# Mutating a minibinder against a cadherin-like beta sandwich protein

The target is a cadherin-like beta sandwich domain-containing protein, and the sequence used here may be just one domain of it. Its binding site is a stretch of beta strands and nearby loops, with both hydrophobic and charged side chains.

Target sequence: MTDLMVKKPADVLDYDVDFARWLPSPDRLSGATSTIANSTAVVDRTEYTDTNAKVWVSGGALGETATVTVTVTTQEGRTKQFVFNLKIKECH

Starting minibinder, 91 residues: SNYFTITIIEDENGDTVEVDVEVEDEELLEEIKQLAQALAAAMRGKSKAEMDRVLDEAEASGAFSRVLPIITTRLDDGKTYYIFIMENNNQ

Predicted structure:
Amino acid sequence: MTDLMVKKPADVLDYDVDFARWLPSPDRLSGATSTIANSTAVVDRTEYTDTNAKVWVSGGALGETATVTVTVTTQEGRTKQFVFNLKIKECH
Amino acid sequence: SNYFTITIIEDENGDTVEVDVEVEDEELLEEIKQLAQALAAAMRGKSKAEMDRVLDEAEASGAFSRVLPIITTRLDDGKTYYIFIMENNNQ
């Protein structure tokens, strides 16, 4: 899959991942963590609600393509990994 | 599995829609593209809640077996990206 989000090097942005359609009722998220590979960008923090994980990302150098892996756990004991790519670019 | 991604970029001047398709079977590429483009057209210009309803209807119809997580971000130029990832049922 070519799941490509974008940011500029100086941006500090949140990427909101909505798991509501994956979650069977009444299950809910109970934790979220995130990692970045292939880039100097860093995860500042990962927040979550009952249905969403929010990944705060800073840094990265022009031309890098980060691989962001979000891992969520649920109250009923499920675990889901979701991966997206993040292109570090300056153009609009 | 065959997947497609719909990217909707909202800004003050309207929505831009981009469709990208990943297939394991190249014979299905054009068919899956047509289905993805029809779904994207139905979501164009919709609010988040309206887009969710379109996805609910598509899933209930049996055309798509699973809606994967949706990613959103707001860029510094005021644009909002929504990325929808869908799994095709091959029906």

The binder's third strand pairs with the target's backbone at D16 and D18, while its second helix lies beside target R21. All structures and outcomes here are computed rather than measured, with each change in binding reflecting how a structure-predicting model rates that variant's interface. Each candidate is made from the working design, the best one up to that point.

## I71M

Binder I71, in the third strand, rests against target M5, F82 and F84. What happens with methionine in its place?

Predicted affinity decreases, and the binder can no longer be placed with confidence. Methionine is also hydrophobic, but its longer, more flexible chain may fit this patch less well.

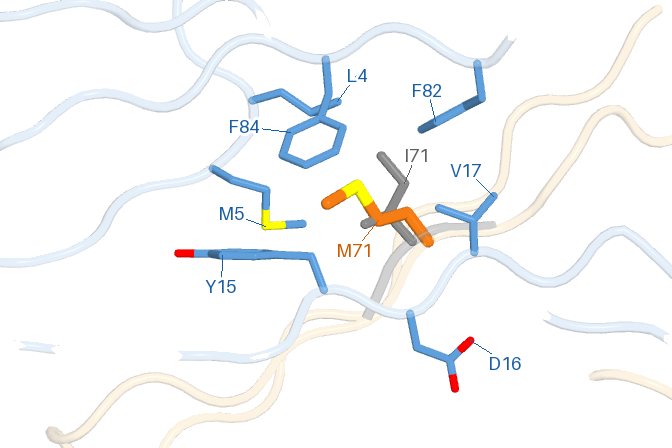
I71M, with the old side chain in gray, the new one in orange, and target L4, M5, Y15, D16, V17, F82 and F84 in blue. In every panel, a dashed line is a polar contact in that particular model; the text counts only contacts that most of the models share.

## K48H

From the second helix, binder K48 forms a salt bridge with target D18. How does histidine compare?

The mutation is predicted to be damaging, and the binding geometry becomes uncertain. Shorter and mostly uncharged, histidine is probably a poorer partner for the aspartate.

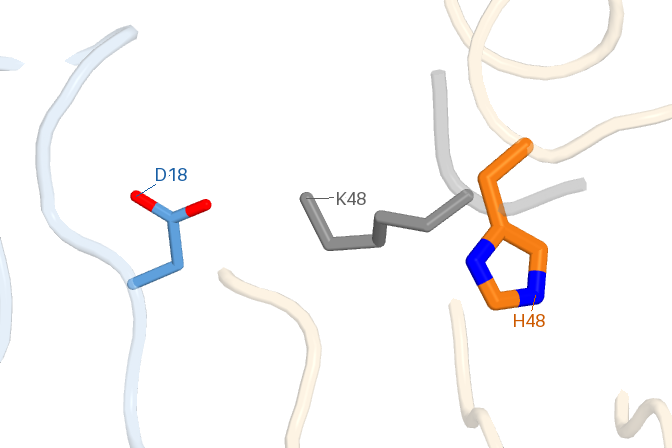
K48H with target D18.

## I85K

Binder I85, in the fourth strand, touches target D3 and F82. What does lysine do here?

It is predicted to be tolerated, but without a gain it is not kept. K85 forms a salt bridge with target D3 and leaves F82, so a charge pair seems to offset the lost packing.

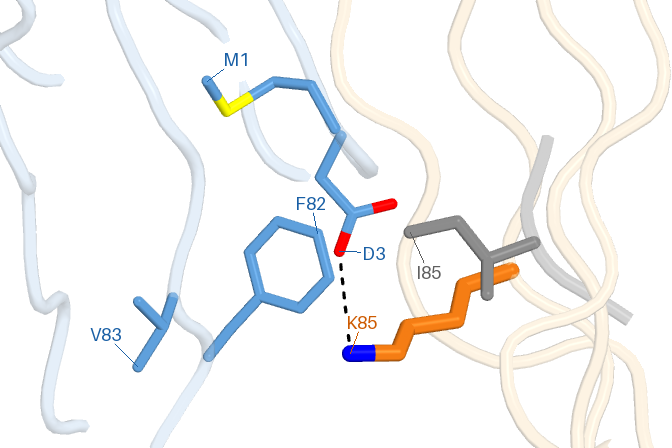
I85K with target M1, D3, F82 and V83.

## I71N

What if binder I71, with its contacts to target M5, F82 and F84, becomes asparagine?

Predicted affinity decreases. No reliable complex emerges, plausibly because a polar amide gives up water on burial and finds little compensation among hydrophobic side chains.

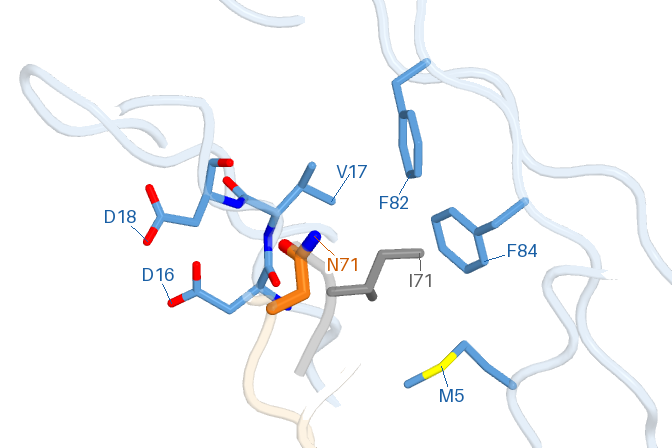
I71N, laid onto the earlier design's pose, with target M5, D16, V17, D18, F82 and F84.

## E59D

Binder E59, on the second helix, makes a salt bridge to target R21. How does aspartate fare?

This candidate's predicted affinity decreases, and its placement is unclear. The charge is unchanged but the side chain is one carbon shorter, which suggests that reach matters.

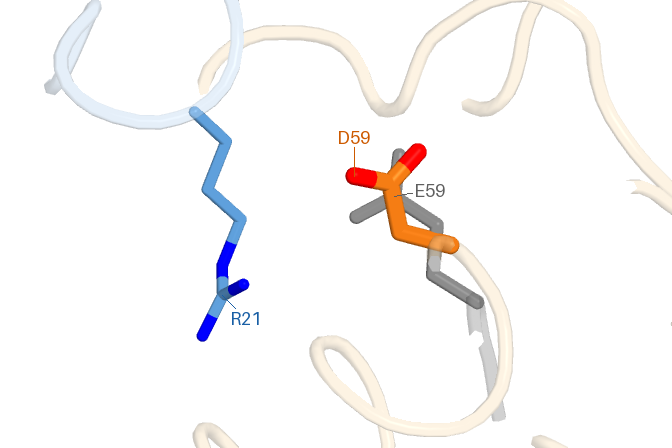
E59D with target R21.

## L55R

On the same helix, binder L55 leans against target R21. What is the effect of arginine?

The change is predicted to be damaging and leaves no dependable binding mode. It probably puts a repelling positive charge where leucine offers target R21 a nonpolar surface.

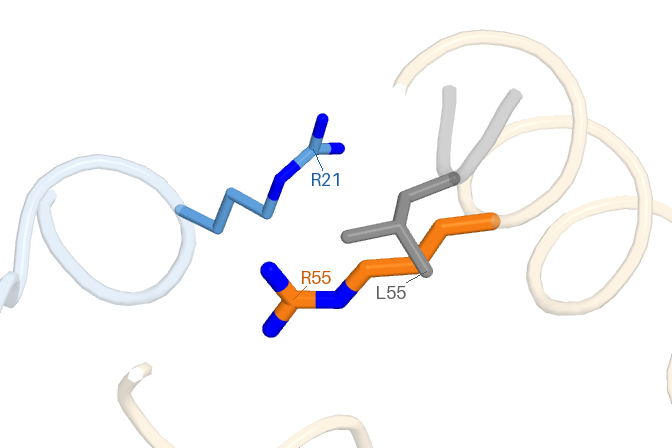
L55R with target R21.

## Y3W

Binder Y3, in the first strand, has no consistent contact with the target. What comes of tryptophan?

Predicted affinity is about the same, and the working design keeps tyrosine. W3 makes no lasting contact either, which likely explains the indifference.

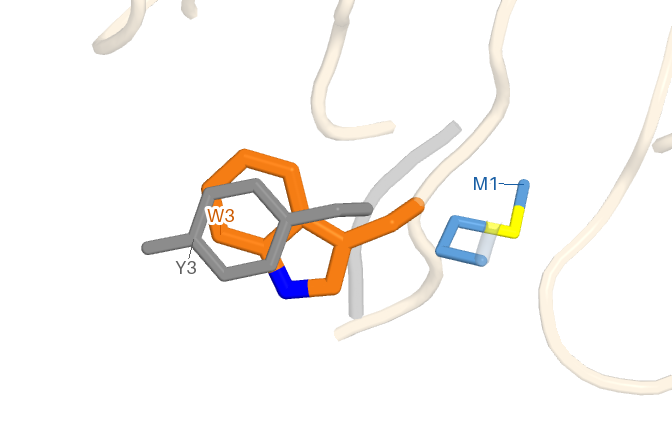
Y3W with target M1.

## I70R+L75E

In the binder's third strand, I70 shares a backbone hydrogen bond with target D18, and L75 touches target V6. What follows when they become arginine and glutamate?

Together they are predicted to be damaging, and the complex is poorly defined. Arginine may support the paired strand less well, or glutamate may suit the nonpolar V6 poorly. This candidate cannot separate the two effects.

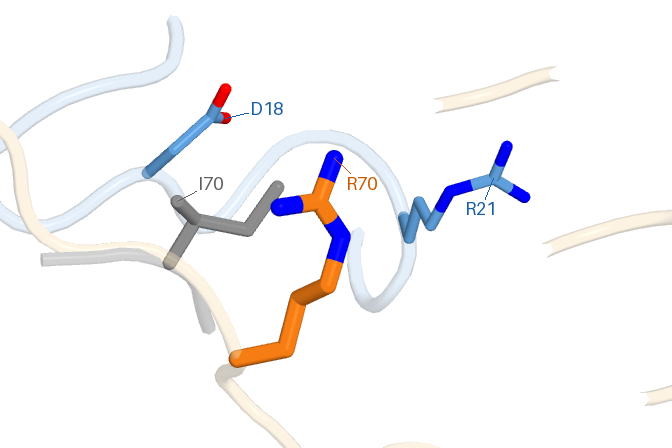
I70R with target D18 and R21.

## L55F+V67A

Binder L55 on the second helix and V67 on the third strand both lie against target R21. How does the design respond to phenylalanine and alanine, respectively?

Predicted affinity decreases, with no trustworthy arrangement to inspect. Enlarging one side chain and shrinking the other may distort the surface that holds the arginine, though either mutation alone could be responsible.

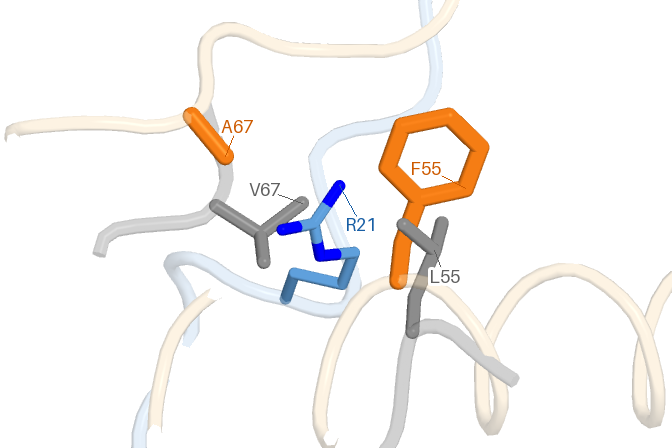
L55F+V67A with target R21.

## L68V

Binder L68, in the third strand, only grazes target K80. What does valine bring?

Valine is predicted to be damaging, and the binder's position becomes uncertain. So faint a contact does not explain the result.

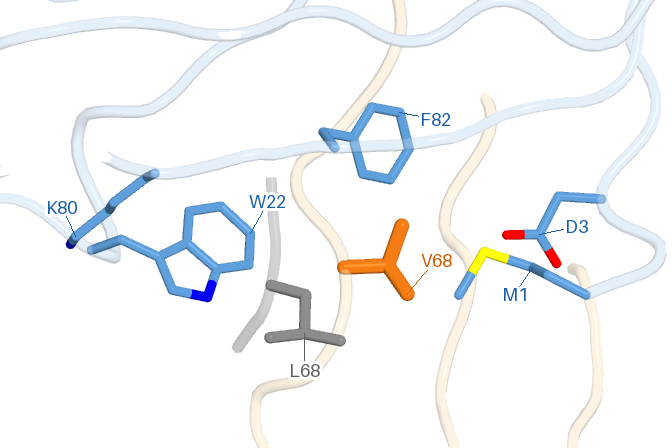
L68V with target M1, D3, W22, K80 and F82.

## E22I

Binder E22, in the second strand, lies against target M1 and T2 and hydrogen-bonds to their backbone. How does isoleucine perform?

The mutation is predicted to be tolerated and is not carried forward. I22 still touches target T2 but loses the hydrogen bonding. Binder L75 also parts from target V6, and binder I85 from target D3 and F82, so these contacts appear dispensable in this setting.

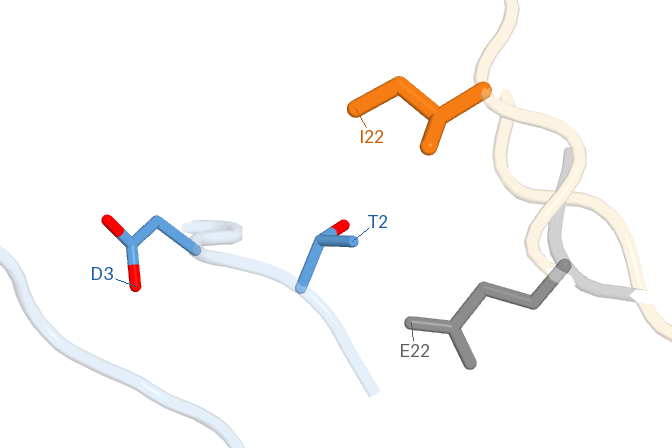
E22I, with the old binder laid onto the new pose, beside target T2 and D3.

## D56E

Binder D56, on the second helix, forms a salt bridge with target R21. What if it becomes glutamate?

Predicted affinity holds roughly steady, so D56 stays. E56 makes the same salt bridge, suggesting room for an extra carbon here.

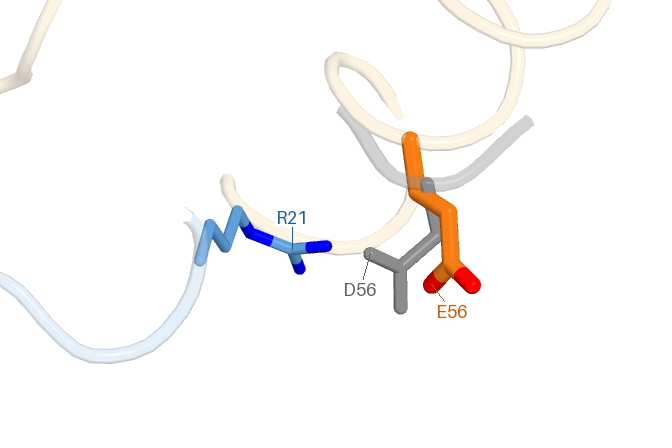
D56E with target R21.

## I70M

Binder I70 meets target D18 backbone to backbone. What happens with methionine?

Predicted affinity decreases, and no clear docking remains. Methionine has the same backbone groups, so the contact alone offers no explanation. Beta-branched isoleucine favors strands and may steady this one better than methionine or the arginine tried earlier.

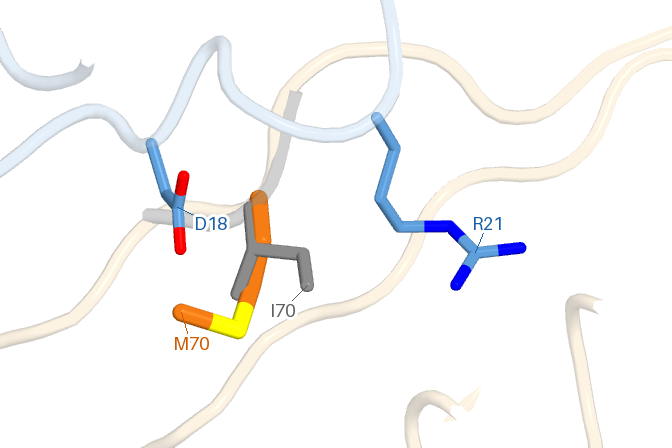
I70M with target D18 and R21.

## I71L+I83M

Binder I71 sits against target M5, F82 and F84, and binder I83, in the fourth strand, also touches M5. What results from leucine at 71 and methionine at 83?

The pair is predicted to be advantageous, and this candidate replaces the starting binder as the working design. L71 keeps the old contacts and adds target Y15, while M83 reaches target L4 as well as M5. Leucine's shape may suit the patch better than those of the other residues tried at 71, but neither mutation can be credited alone.

The gain comes despite the loss of binder K48's salt bridge to target D18, binder D52's backbone hydrogen bond to target R21, and binder I85's contact with target D3. A missing salt bridge may therefore not be the whole explanation for K48H.

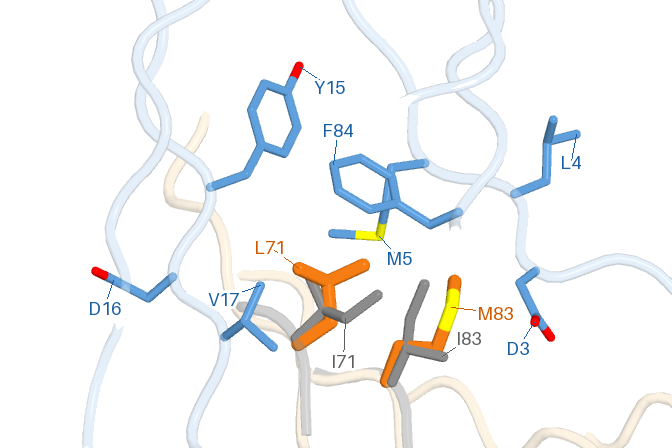
I71L+I83M with target D3, L4, M5, Y15, D16, V17 and F84.

## E59K

Binder E59 still pairs with target R21. How does lysine fare there?

Predicted affinity decreases sharply, no credible complex is found, and E59 stays. Reversing the charge likely turns attraction into repulsion. Taken with E59D, this points to a need for both negative charge and sufficient length.

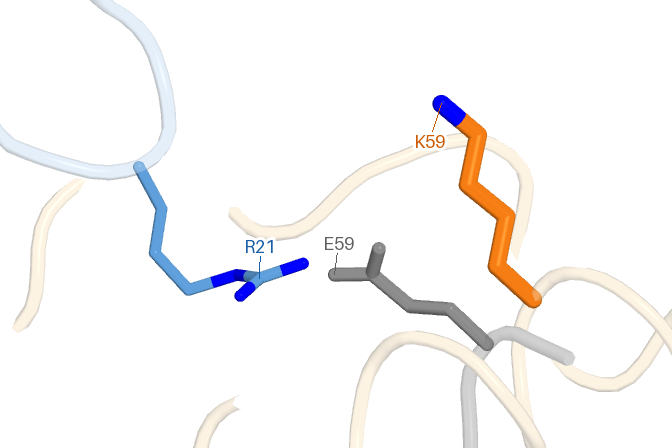
E59K with target R21.

## P69N

Binder P69, in the third strand, nestles against target V17, F19 and F82. What is the effect of asparagine?

Predicted affinity increases, and the mutation joins the working design. N69 retains that packing and hydrogen-bonds to the backbone of target D18. Proline has no hydrogen-bond donor and fits regular strands poorly, so replacing it may improve the pairing. Elsewhere, binder V67 gains contact with target R21 and binder D76 a salt bridge with target K8, while binder L75 loses contact with target H92.

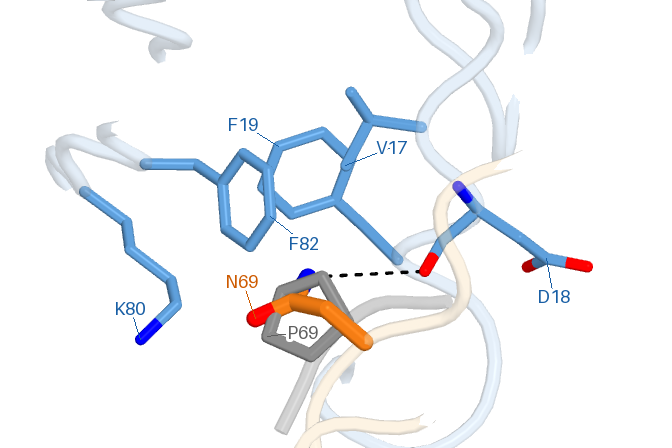
P69N with target V17, D18, F19, K80 and F82.

## K79Y

Binder K79, in the fourth strand, has no persistent partner on the target. What does tyrosine do?

Tyrosine is predicted to be advantageous and is kept. Y79 settles against target H92, and binder D77, in the adjacent loop, gains a hydrogen bond to that histidine. The aromatic ring probably gives the target's last residue a broader surface to rest on.

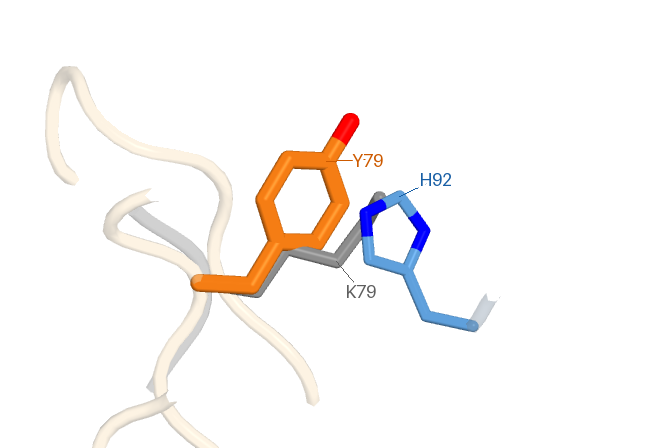
K79Y with target H92.

## T7N

Binder T7, in the first strand, just brushes target T2. How does asparagine compare?

Predicted affinity increases, and the working design takes on the mutation. N7 hydrogen-bonds to target D3, perhaps because its amide reaches farther than threonine's hydroxyl.

Other shifts may contribute. Binder K48 regains its salt bridge with target D18, and binder R66 hydrogen-bonds to the backbone of target R21. Against that, binder D52 comes near the like charge of target D18, binder N69 loses contact with target V17 and F19, and binder M83 leaves target L4.

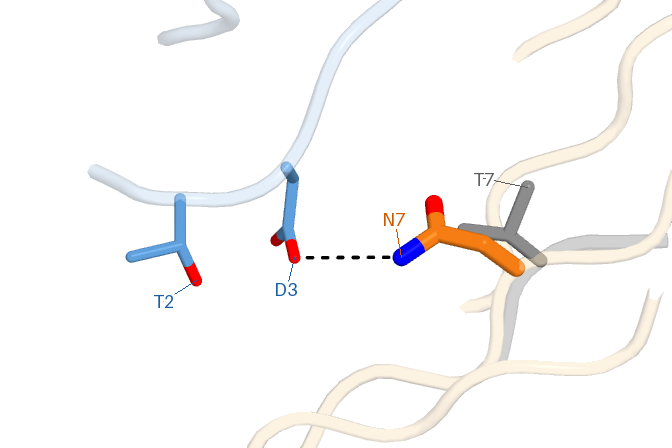
T7N with target T2 and D3.

## T7N+P69N+I71L+K79Y+I83M

The best design overall carries these five mutations. Its predicted affinity is far higher than the starting binder's, and its interface is modelled with confidence.

Final sequence: SNYFTINIIEDENGDTVEVDVEVEDEELLEEIKQLAQALAAAMRGKSKAEMDRVLDEAEASGAFSRVLNILTTRLDDGYTYYMFIMENNNQ

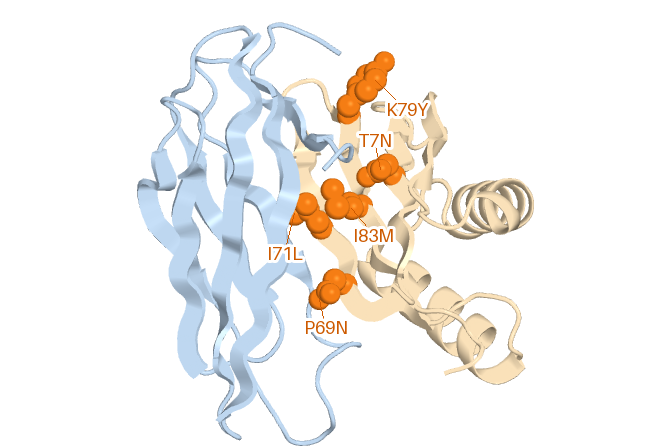
The final complex, with the target in pale blue, the binder in pale orange, and side chains that differ from the start as orange spheres.

## What this target wants from a binder

The predictions favor an interface built on the binder's third strand, whose L68, I70 and T72 pair with the backbone of target W22, D18 and D16. They prefer leucine at 68, asparagine over proline at 69, and isoleucine at 70. Position 71 calls for a branched hydrophobic side chain against target M5, Y15, F82 and F84, and the best combination tried is leucine there with methionine at 83.

Around target R21, they favor nonpolar support from binder L55 and V67, either acidic residue at 56, and glutamate at 59. At the edges, they favor binder K48 near target D18, binder N7 beside target D3, and binder Y79 against target H92. Binder positions 3, 22 and 85 allow some freedom.

The predictions argue against placing positive charge at binder positions 55 or, especially, 59, shortening the acid at 59, or putting a polar side chain at 71. Even swaps between hydrophobic residues, such as L68V, I70M and I71M, are predicted to be damaging along the paired strand.